Scientist: The target is a NIPSNAP protein from Staphylococcaceae: MKVELTRFRVKPGKSKRVDDWMEYFRLNMDDIQINLDDENTFVESIFREEFYGEEYIYWYSVKSNKENESDKEPYLDPTHLRFMDECIDKTYRPEDMNAEVNMIKRDISQVMI

The starting minibinder is: MDIKAIRIKVPDPLSNSEKYRLGQRIIDALENDLGFDPDADEWVFMAFFEDNDGNEREAEVIVAQEESR

Structure prediction before any mutation:
């Protein structure tokens, strides 16, 4: 099991586009379920923060260490890609954070292989 | 051109940061008009991006486009 947390900076003035981006996820959750399975991902959570006038997005994911055994290829949603391009400030390198401890109930972690 | 799907072939799963950087390379490629046949159902190209270790990696990108039929 691999746990990731990554911080992205939002382009100034794009808070409303980020609202649209998050709504897109909420409206397309069935398609997201398919993509999570295809990418061997158990959880993705997205957090937003504003600090001294700067906005950040935190992308949290829990992924399987298991390799794909088929010819299935990761799918990249073009609409998702467009939102990332419009909303994320590319002059700021995304910050990857180390996962120090993962505390998961045993009956849950046993299916997160 | 209407894009229906983008598929990616990579040897190992990508981190969130690596997905972002690859995504930027895919957008750059699509915006620069690589001269692919607009009537083809799919076209394929290699995108080069920096992994989290600072090494250049490549991904085979397959773009499916909508035909007007």
């Amino acid at each position: 099991m691999k746990v990731e947390l990554t911080r992205f900076r939002v382009k100034p003035g794009k808070s409303k586009r980020v609202d649209d981006w998050m709504e897109y996820f909420r409206l397309n959750m069935d398609d997201i379920q398919i993509n999570l399975d295809d990418e061997n991902t158990f959880v993705e959570s997205i957090f937003r923060e504003e600090f001294y006038g700067e906005e950040y997005i935190y992308w949290y994911s829990v992924k399987s260490n298991k390799e794909n055994e088929s010819d299935k290829e990761p799918y990249l949603d073009p609409t998702h890609l467009r939102f990332m391009d419009e909303c994320i400030d590319k002059t700021y390198r995304p910050e990857d954070m180390n996962a120090e401890v993962n505390m998961i109930k045993r009956d849950i972690s046993q299916v997160m292989i | 051109m209407d894009i229906k799907a983008i598929r990616i072939k990579v040897p190992d799963p990508l981190s969130n940061s690596e997905k972002y950087r690859l995504g930027q390379r895919i957008i750059d490629a699509l915006e620069n008009d690589l001269g692919f046949d607009p009537d083809a159902d799919e076209w394929v190209f290699m995108a080069f991006f920096e992994d989290n270790d600072g090494n250049e990696r490549e991904a085979e990108v397959i773009v499916a486009q909508e035909e007007s039929r």

Colleague: All structures and binding effects here are computed predictions, not laboratory measurements.

Scientist: Do the mutations K19G and Y20Q make the binder less effective?

Colleague: Yes, predicted binding is worse, so both are dropped. In the binder's first helix, Lys19 forms a salt bridge with target Glu39, and Tyr20 nestles against target Phe8, Met84, Ile88 and Pro94. The variant cannot be placed reliably. Losing the charge, the ring or both may be responsible.

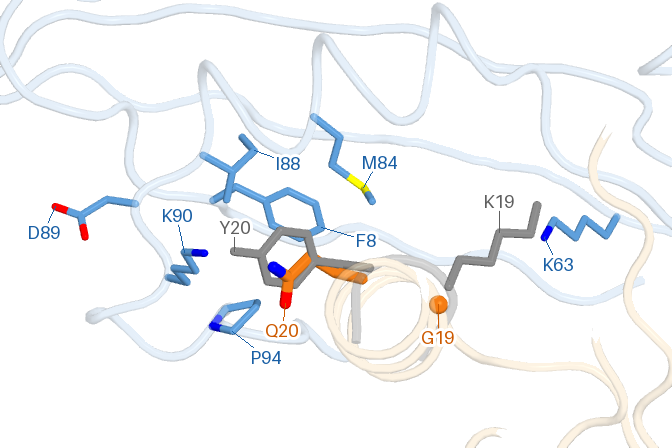
K19G and Y20Q near target Phe8, Lys63 and Met84, with old side chains gray, new ones orange and target residues blue. Here and below, any dashes link polar atoms that lie close in one sampled model; the text follows the consensus of the predictions, so the two can differ.

Scientist: How would you classify R21E with E50I: enhancing, neutral or detrimental?

Colleague: Neutral in the prediction, and neither is kept. The helix mutation removes a positive charge near target Arg93, but the new glutamate only grazes it. Binder position 50, on the second strand, makes no lasting contact either way.

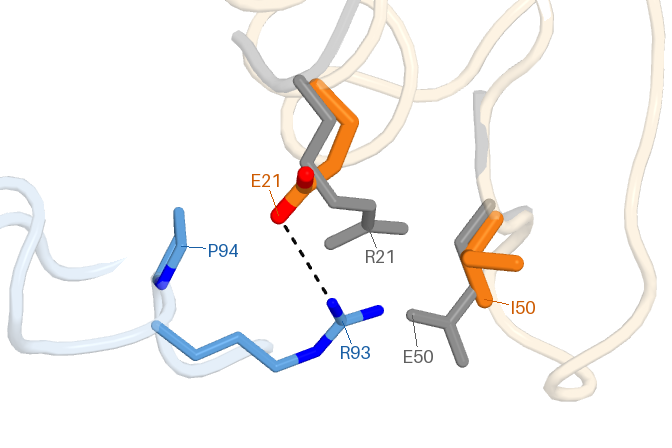
R21E and E50I with target Arg93 and Pro94.

Scientist: Should I worry that K19R might wreck binding?

Colleague: No, it seems to leave predicted binding alone, so the starting design stays. Arginine preserves the charge, bridging to target Glu39 while still sitting near the target's positive Lys63.

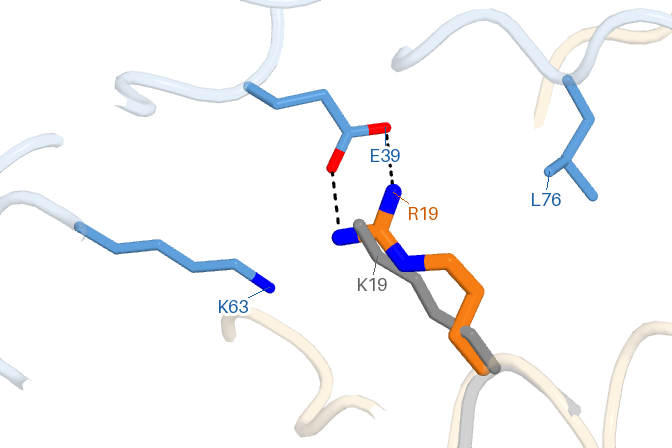
K19R with target Glu39, Lys63 and Leu76.

Scientist: Is the Q24M variant going to bind worse?

Colleague: No, about equally, as modelled, and it is set aside. Binder Gln24 only brushes the target, whereas methionine lies against target Met84, Asp85 and Lys90. Binder Leu14 and Asn16 lose hydrogen bonds, which may offset that packing.

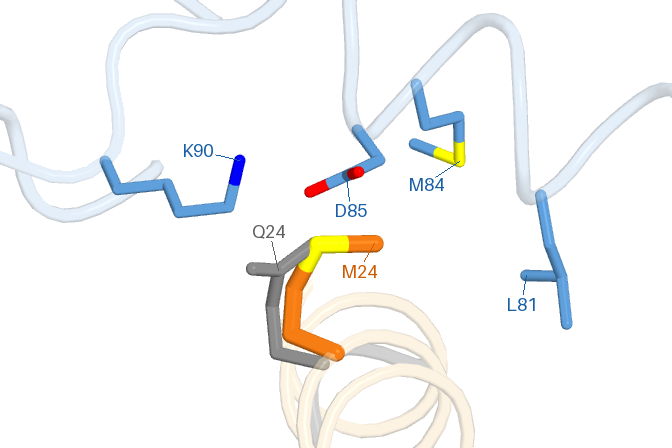
Q24M with target Met84, Asp85 and Lys90.

Scientist: If A5Y were the only difference from the best design so far, would binding remain the same?

Colleague: Yes, it is expected to stay about level, so alanine remains. Either residue on the binder's first strand rests against target Tyr75. The ring finds no new partner, and binder Arg7 loses its salt bridge to target Glu73.

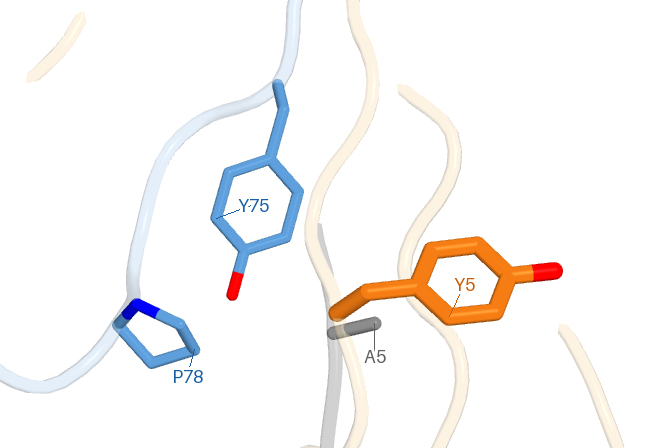
A5Y with target Tyr75 and Pro78.

Scientist: Do A5W and G23I render the binder less effective?

Colleague: No, it is predicted to be about equally effective, and neither carries forward. Tryptophan still meets target Tyr75, while isoleucine adds helix packing against target Leu81 and Met84. Binder Ile6 loses touch with target Pro78, so the added bulk may just trade contacts.

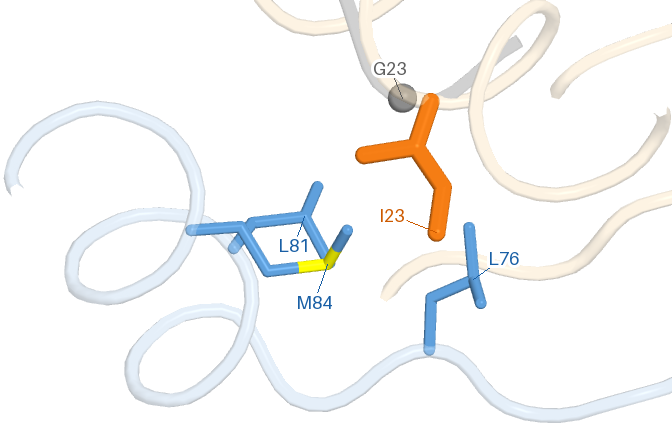
G23I with target Leu76, Leu81 and Met84.

Scientist: Is I8A enhancing, neutral or detrimental?

Colleague: Enhancing, by prediction, making this the best design so far. Alanine gives up the strand's side-chain contact from this position to target Leu76 but keeps the backbone hydrogen bond to target Pro74. In the following binder loop, Val10 gains a backbone bond and packing with target Lys72, and Pro13 meets target Asp71. The smaller residue may let that loop settle closer, outweighing a lost salt bridge at binder Lys9 and a lost hydrogen bond at binder Leu14.

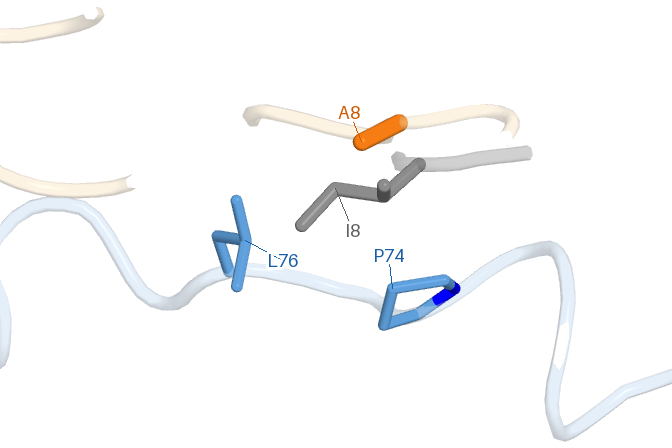
I8A with target Pro74 and Leu76.

Scientist: I'm worried that K19R, Q24M and E31D together might spoil binding. Should I be?

Colleague: No, they are expected to enhance it, and all are kept. Along the binder helix, Arg19 retains the bridge to target Glu39 and adds a hydrogen bond to target Tyr75's backbone. Met24 lies against target Met84, Asp85 and Lys90, and the binder's Asp31 gains a salt bridge to target Arg82. The first two mutations look neutral alone, but on the starting design, so this step doesn't isolate E31D.

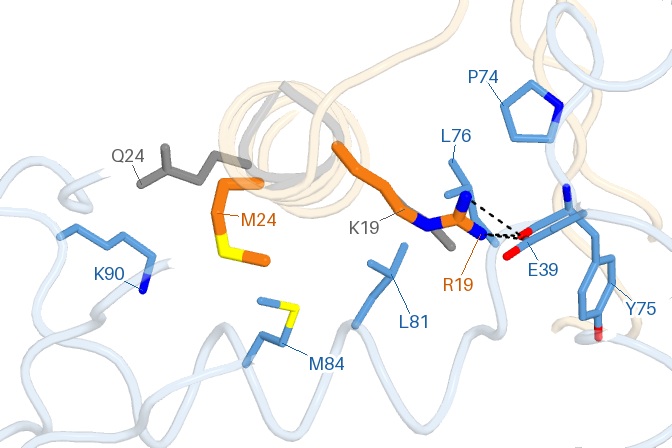
K19R and Q24M with target Glu39, Tyr75, Met84 and Lys90.

Scientist: Will a variant with A8L, D12A and N16E bind worse?

Colleague: Yes, far worse in the prediction, so it is discarded. Binder Leu8 reaches target Leu76 while binder Val10 loses its hold on target Lys72, echoing the arrangement with isoleucine. Binder Asn16's hydrogen bonds to target Glu4 and Ser61 give way to a glutamate near target Glu44, probably a repulsive pairing. D12A removes only a faint loop contact. The blame can't be apportioned.

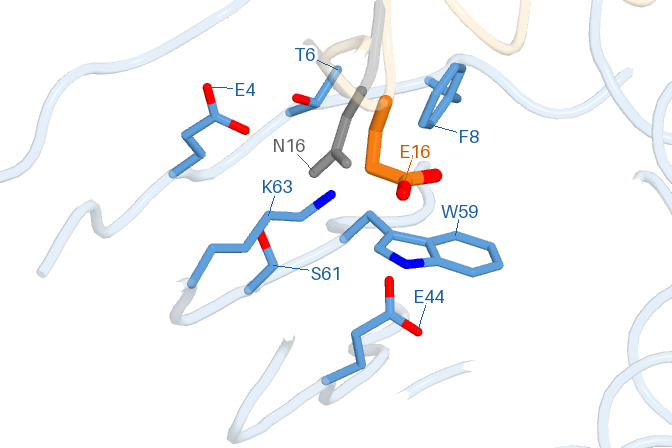
N16E with target Glu4, Glu44, Trp59 and Ser61.

Scientist: With only I6R, D12I, G23R and I27E changed, would binding remain the same?

Colleague: No, predicted binding falls sharply, and none is retained. New contacts appear, including binder Arg23's bridge to target Glu39 and binder Ile12's backbone bond to target Asn68. However, binder Val10 and Pro13 lose contacts, I27E gives up packing against target Leu81 and Arg82, and I6R puts a charge beside target Leu76 and Pro78. That largely hydrophobic surface may accommodate charges poorly.

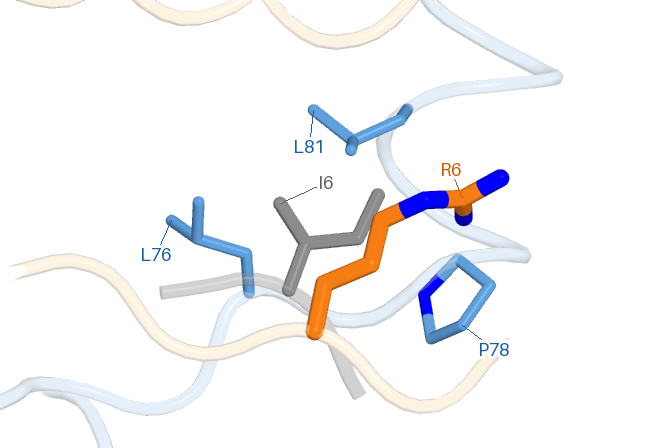
I6R with target Leu76, Pro78 and Leu81.

Scientist: Do I3V, S17A, F36L and E42R make the binder less effective?

Colleague: No, more effective as modelled, and all four join the best design so far. Binder Ala17 trades serine's hydrogen bond to target Asp96 for a backbone one and touches target Pro94, while binder Ser15 also bonds to that aspartate. Binder Val3 still meets target Pro78, and the other two mutations make no steady contact. The changes around Ala17 are a plausible cause, though untested alone.

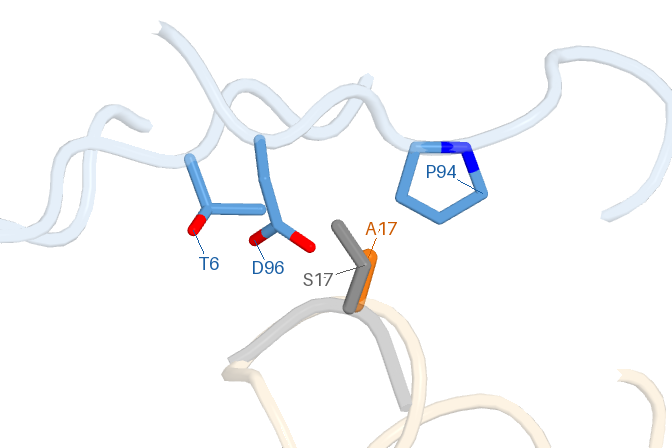
S17A with target Thr6, Pro94 and Asp96.

Scientist: Would you call Y20N with L30D enhancing, neutral or detrimental?

Colleague: Strongly detrimental to predicted affinity, so both are rejected. No dependable bound arrangement emerges. Asparagine probably cannot cover the hydrophobic patch around target Phe8 as binder Tyr20 does. Binder Leu30 only skims target Arg82, but aspartate there could also unsettle the helix.

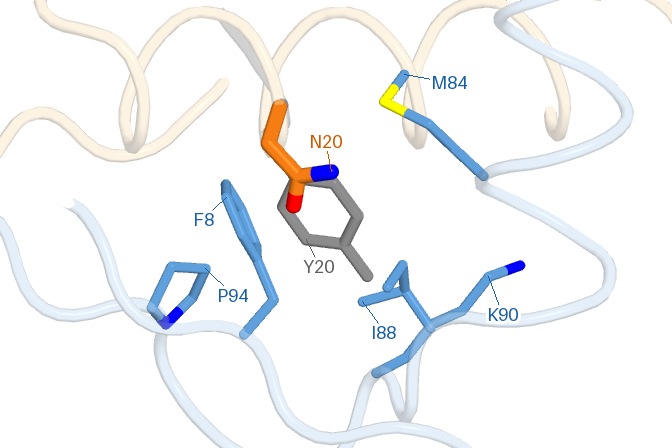
Y20N with target Phe8, Met84, Ile88 and Pro94.

Scientist: Should I be concerned about V10I with G23Q?

Colleague: Yes, binding is predicted to worsen greatly, and neither stays. Binder Gln23 gains packing against target Leu81 and Met84, but binder Ile10 loses the backbone bond to target Lys72, and binder Pro13 loses its packing too. The loop may have little room for extra bulk, though the glutamine could also shift the fit.

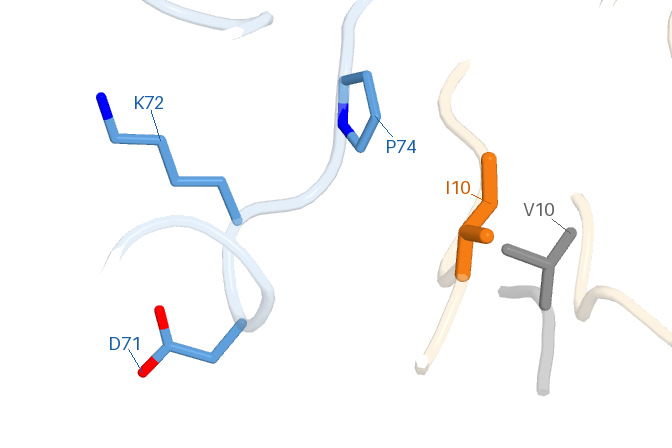
V10I with target Asp71, Lys72 and Pro74.

Scientist: Is the variant with A5S and L30I going to bind worse?

Colleague: No, better according to the prediction, and it becomes the best design so far. Before and after, binder position 5 only grazes target Tyr75 and Pro78, as position 30 does target Arg82. The binder's terminal Arg69 gains contact with target Asn35, but the mutated residues' own contacts don't explain the improvement.

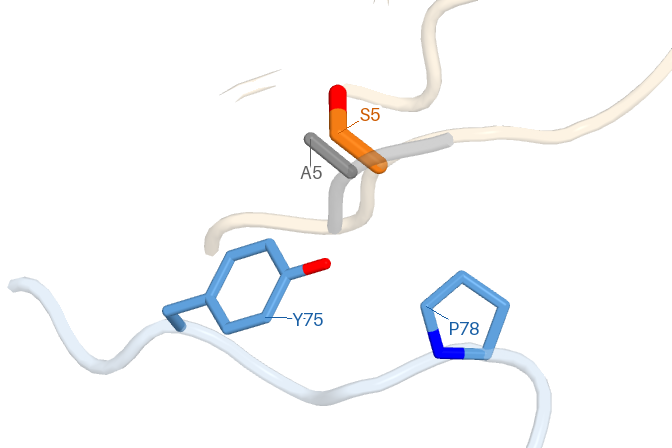
A5S with target Tyr75 and Pro78.

Scientist: If E50D were the only difference, would binding hold steady?

Colleague: No, computed binding drops steeply, so glutamate stays. By this step, binder Glu50 has acquired a salt bridge to target Arg93. Aspartate has the same charge but may be too short to reach, although the variant's placement is too uncertain to tell. That would fit E50I being tolerated, alongside R21E, before the bridge exists.

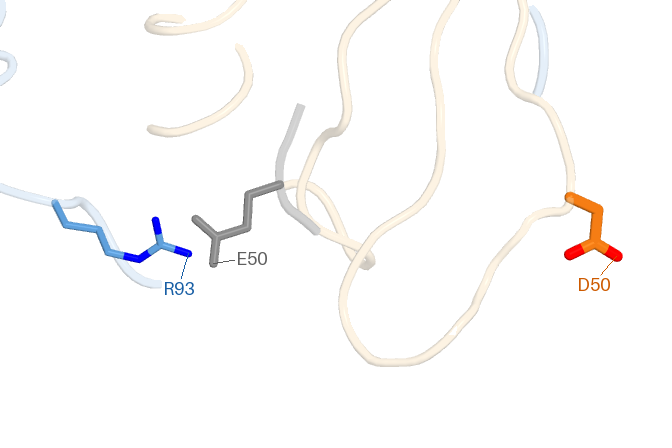
E50D with target Arg93, the variant laid onto the earlier design's pose.

Scientist: Do D31H and D51W leave the binder less effective?

Colleague: Yes, much less in the prediction, and both are dropped. The variant has no trustworthy placement. Histidine removes the negative charge that pairs with target Arg82, while tryptophan replaces a second-strand aspartate lightly touching target Arg93. Either could matter.

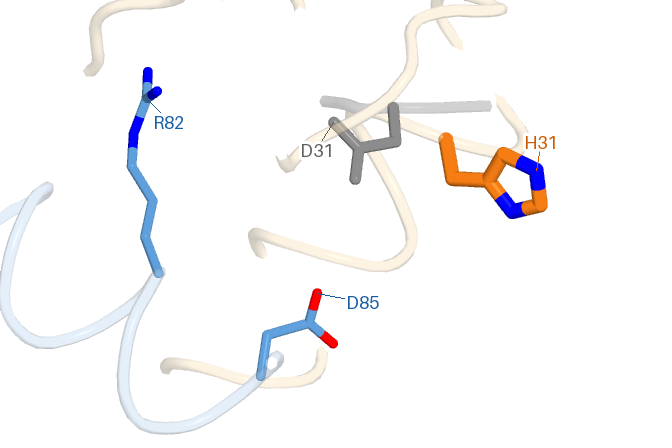
D31H with target Arg82 and Asp85.

Scientist: Which design comes out best overall?

Colleague: The one carrying I3V, A5S, I8A, S17A, K19R, Q24M, L30I, E31D, F36L and E42R. It is predicted to bind far better than the start, with a confidently modelled interface.

Its sequence is: MDVKSIRAKVPDPLSNAERYRLGMRIIDAIDNDLGLDPDADRWVFMAFFEDNDGNEREAEVIVAQEESR

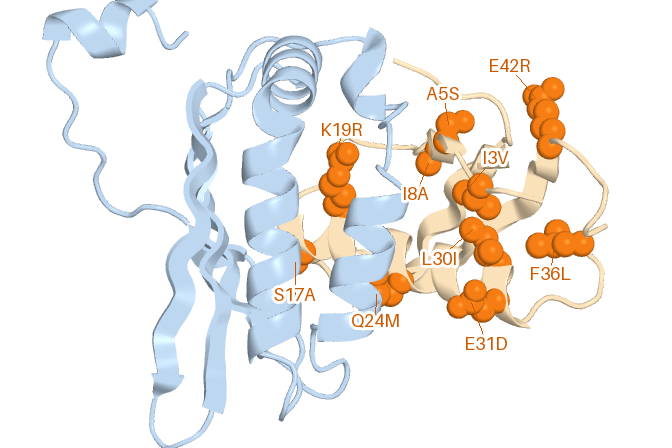
The final complex, with the target pale blue, the binder pale orange and side chains that differ from the start as orange spheres.

Scientist: So what does this target want from a binder?

Colleague: The predictions favor a strand and loop whose backbone, at binder positions 6, 8 and 10, pairs with target Leu76, Pro74 and Lys72. Hydrophobic Ile6, small Ala8 and compact Val10 suit that stretch of the binder.

On the binder helix, they favor a neutral hydrogen-bonding Asn16, a small Ala17, aromatic Tyr20 against the patch around target Phe8, and nonpolar Met24 and Ile27 against target Met84 and Leu81. Complementary charges surround that packing: binder Arg19, Asp31 and Glu50 pair with target Glu39, Arg82 and Arg93, respectively.

They argue against bulk at binder position 8 and against shortening Glu50 once it is paired. With less certainty, since the mutations come in groups, they also disfavor small polar replacements for Tyr20, charges at 6, 16, 23 or 27, enlarging Val10 and removing the acid at 31. Extra contacts elsewhere don't appear to repay the loss of the loop's backbone pairing.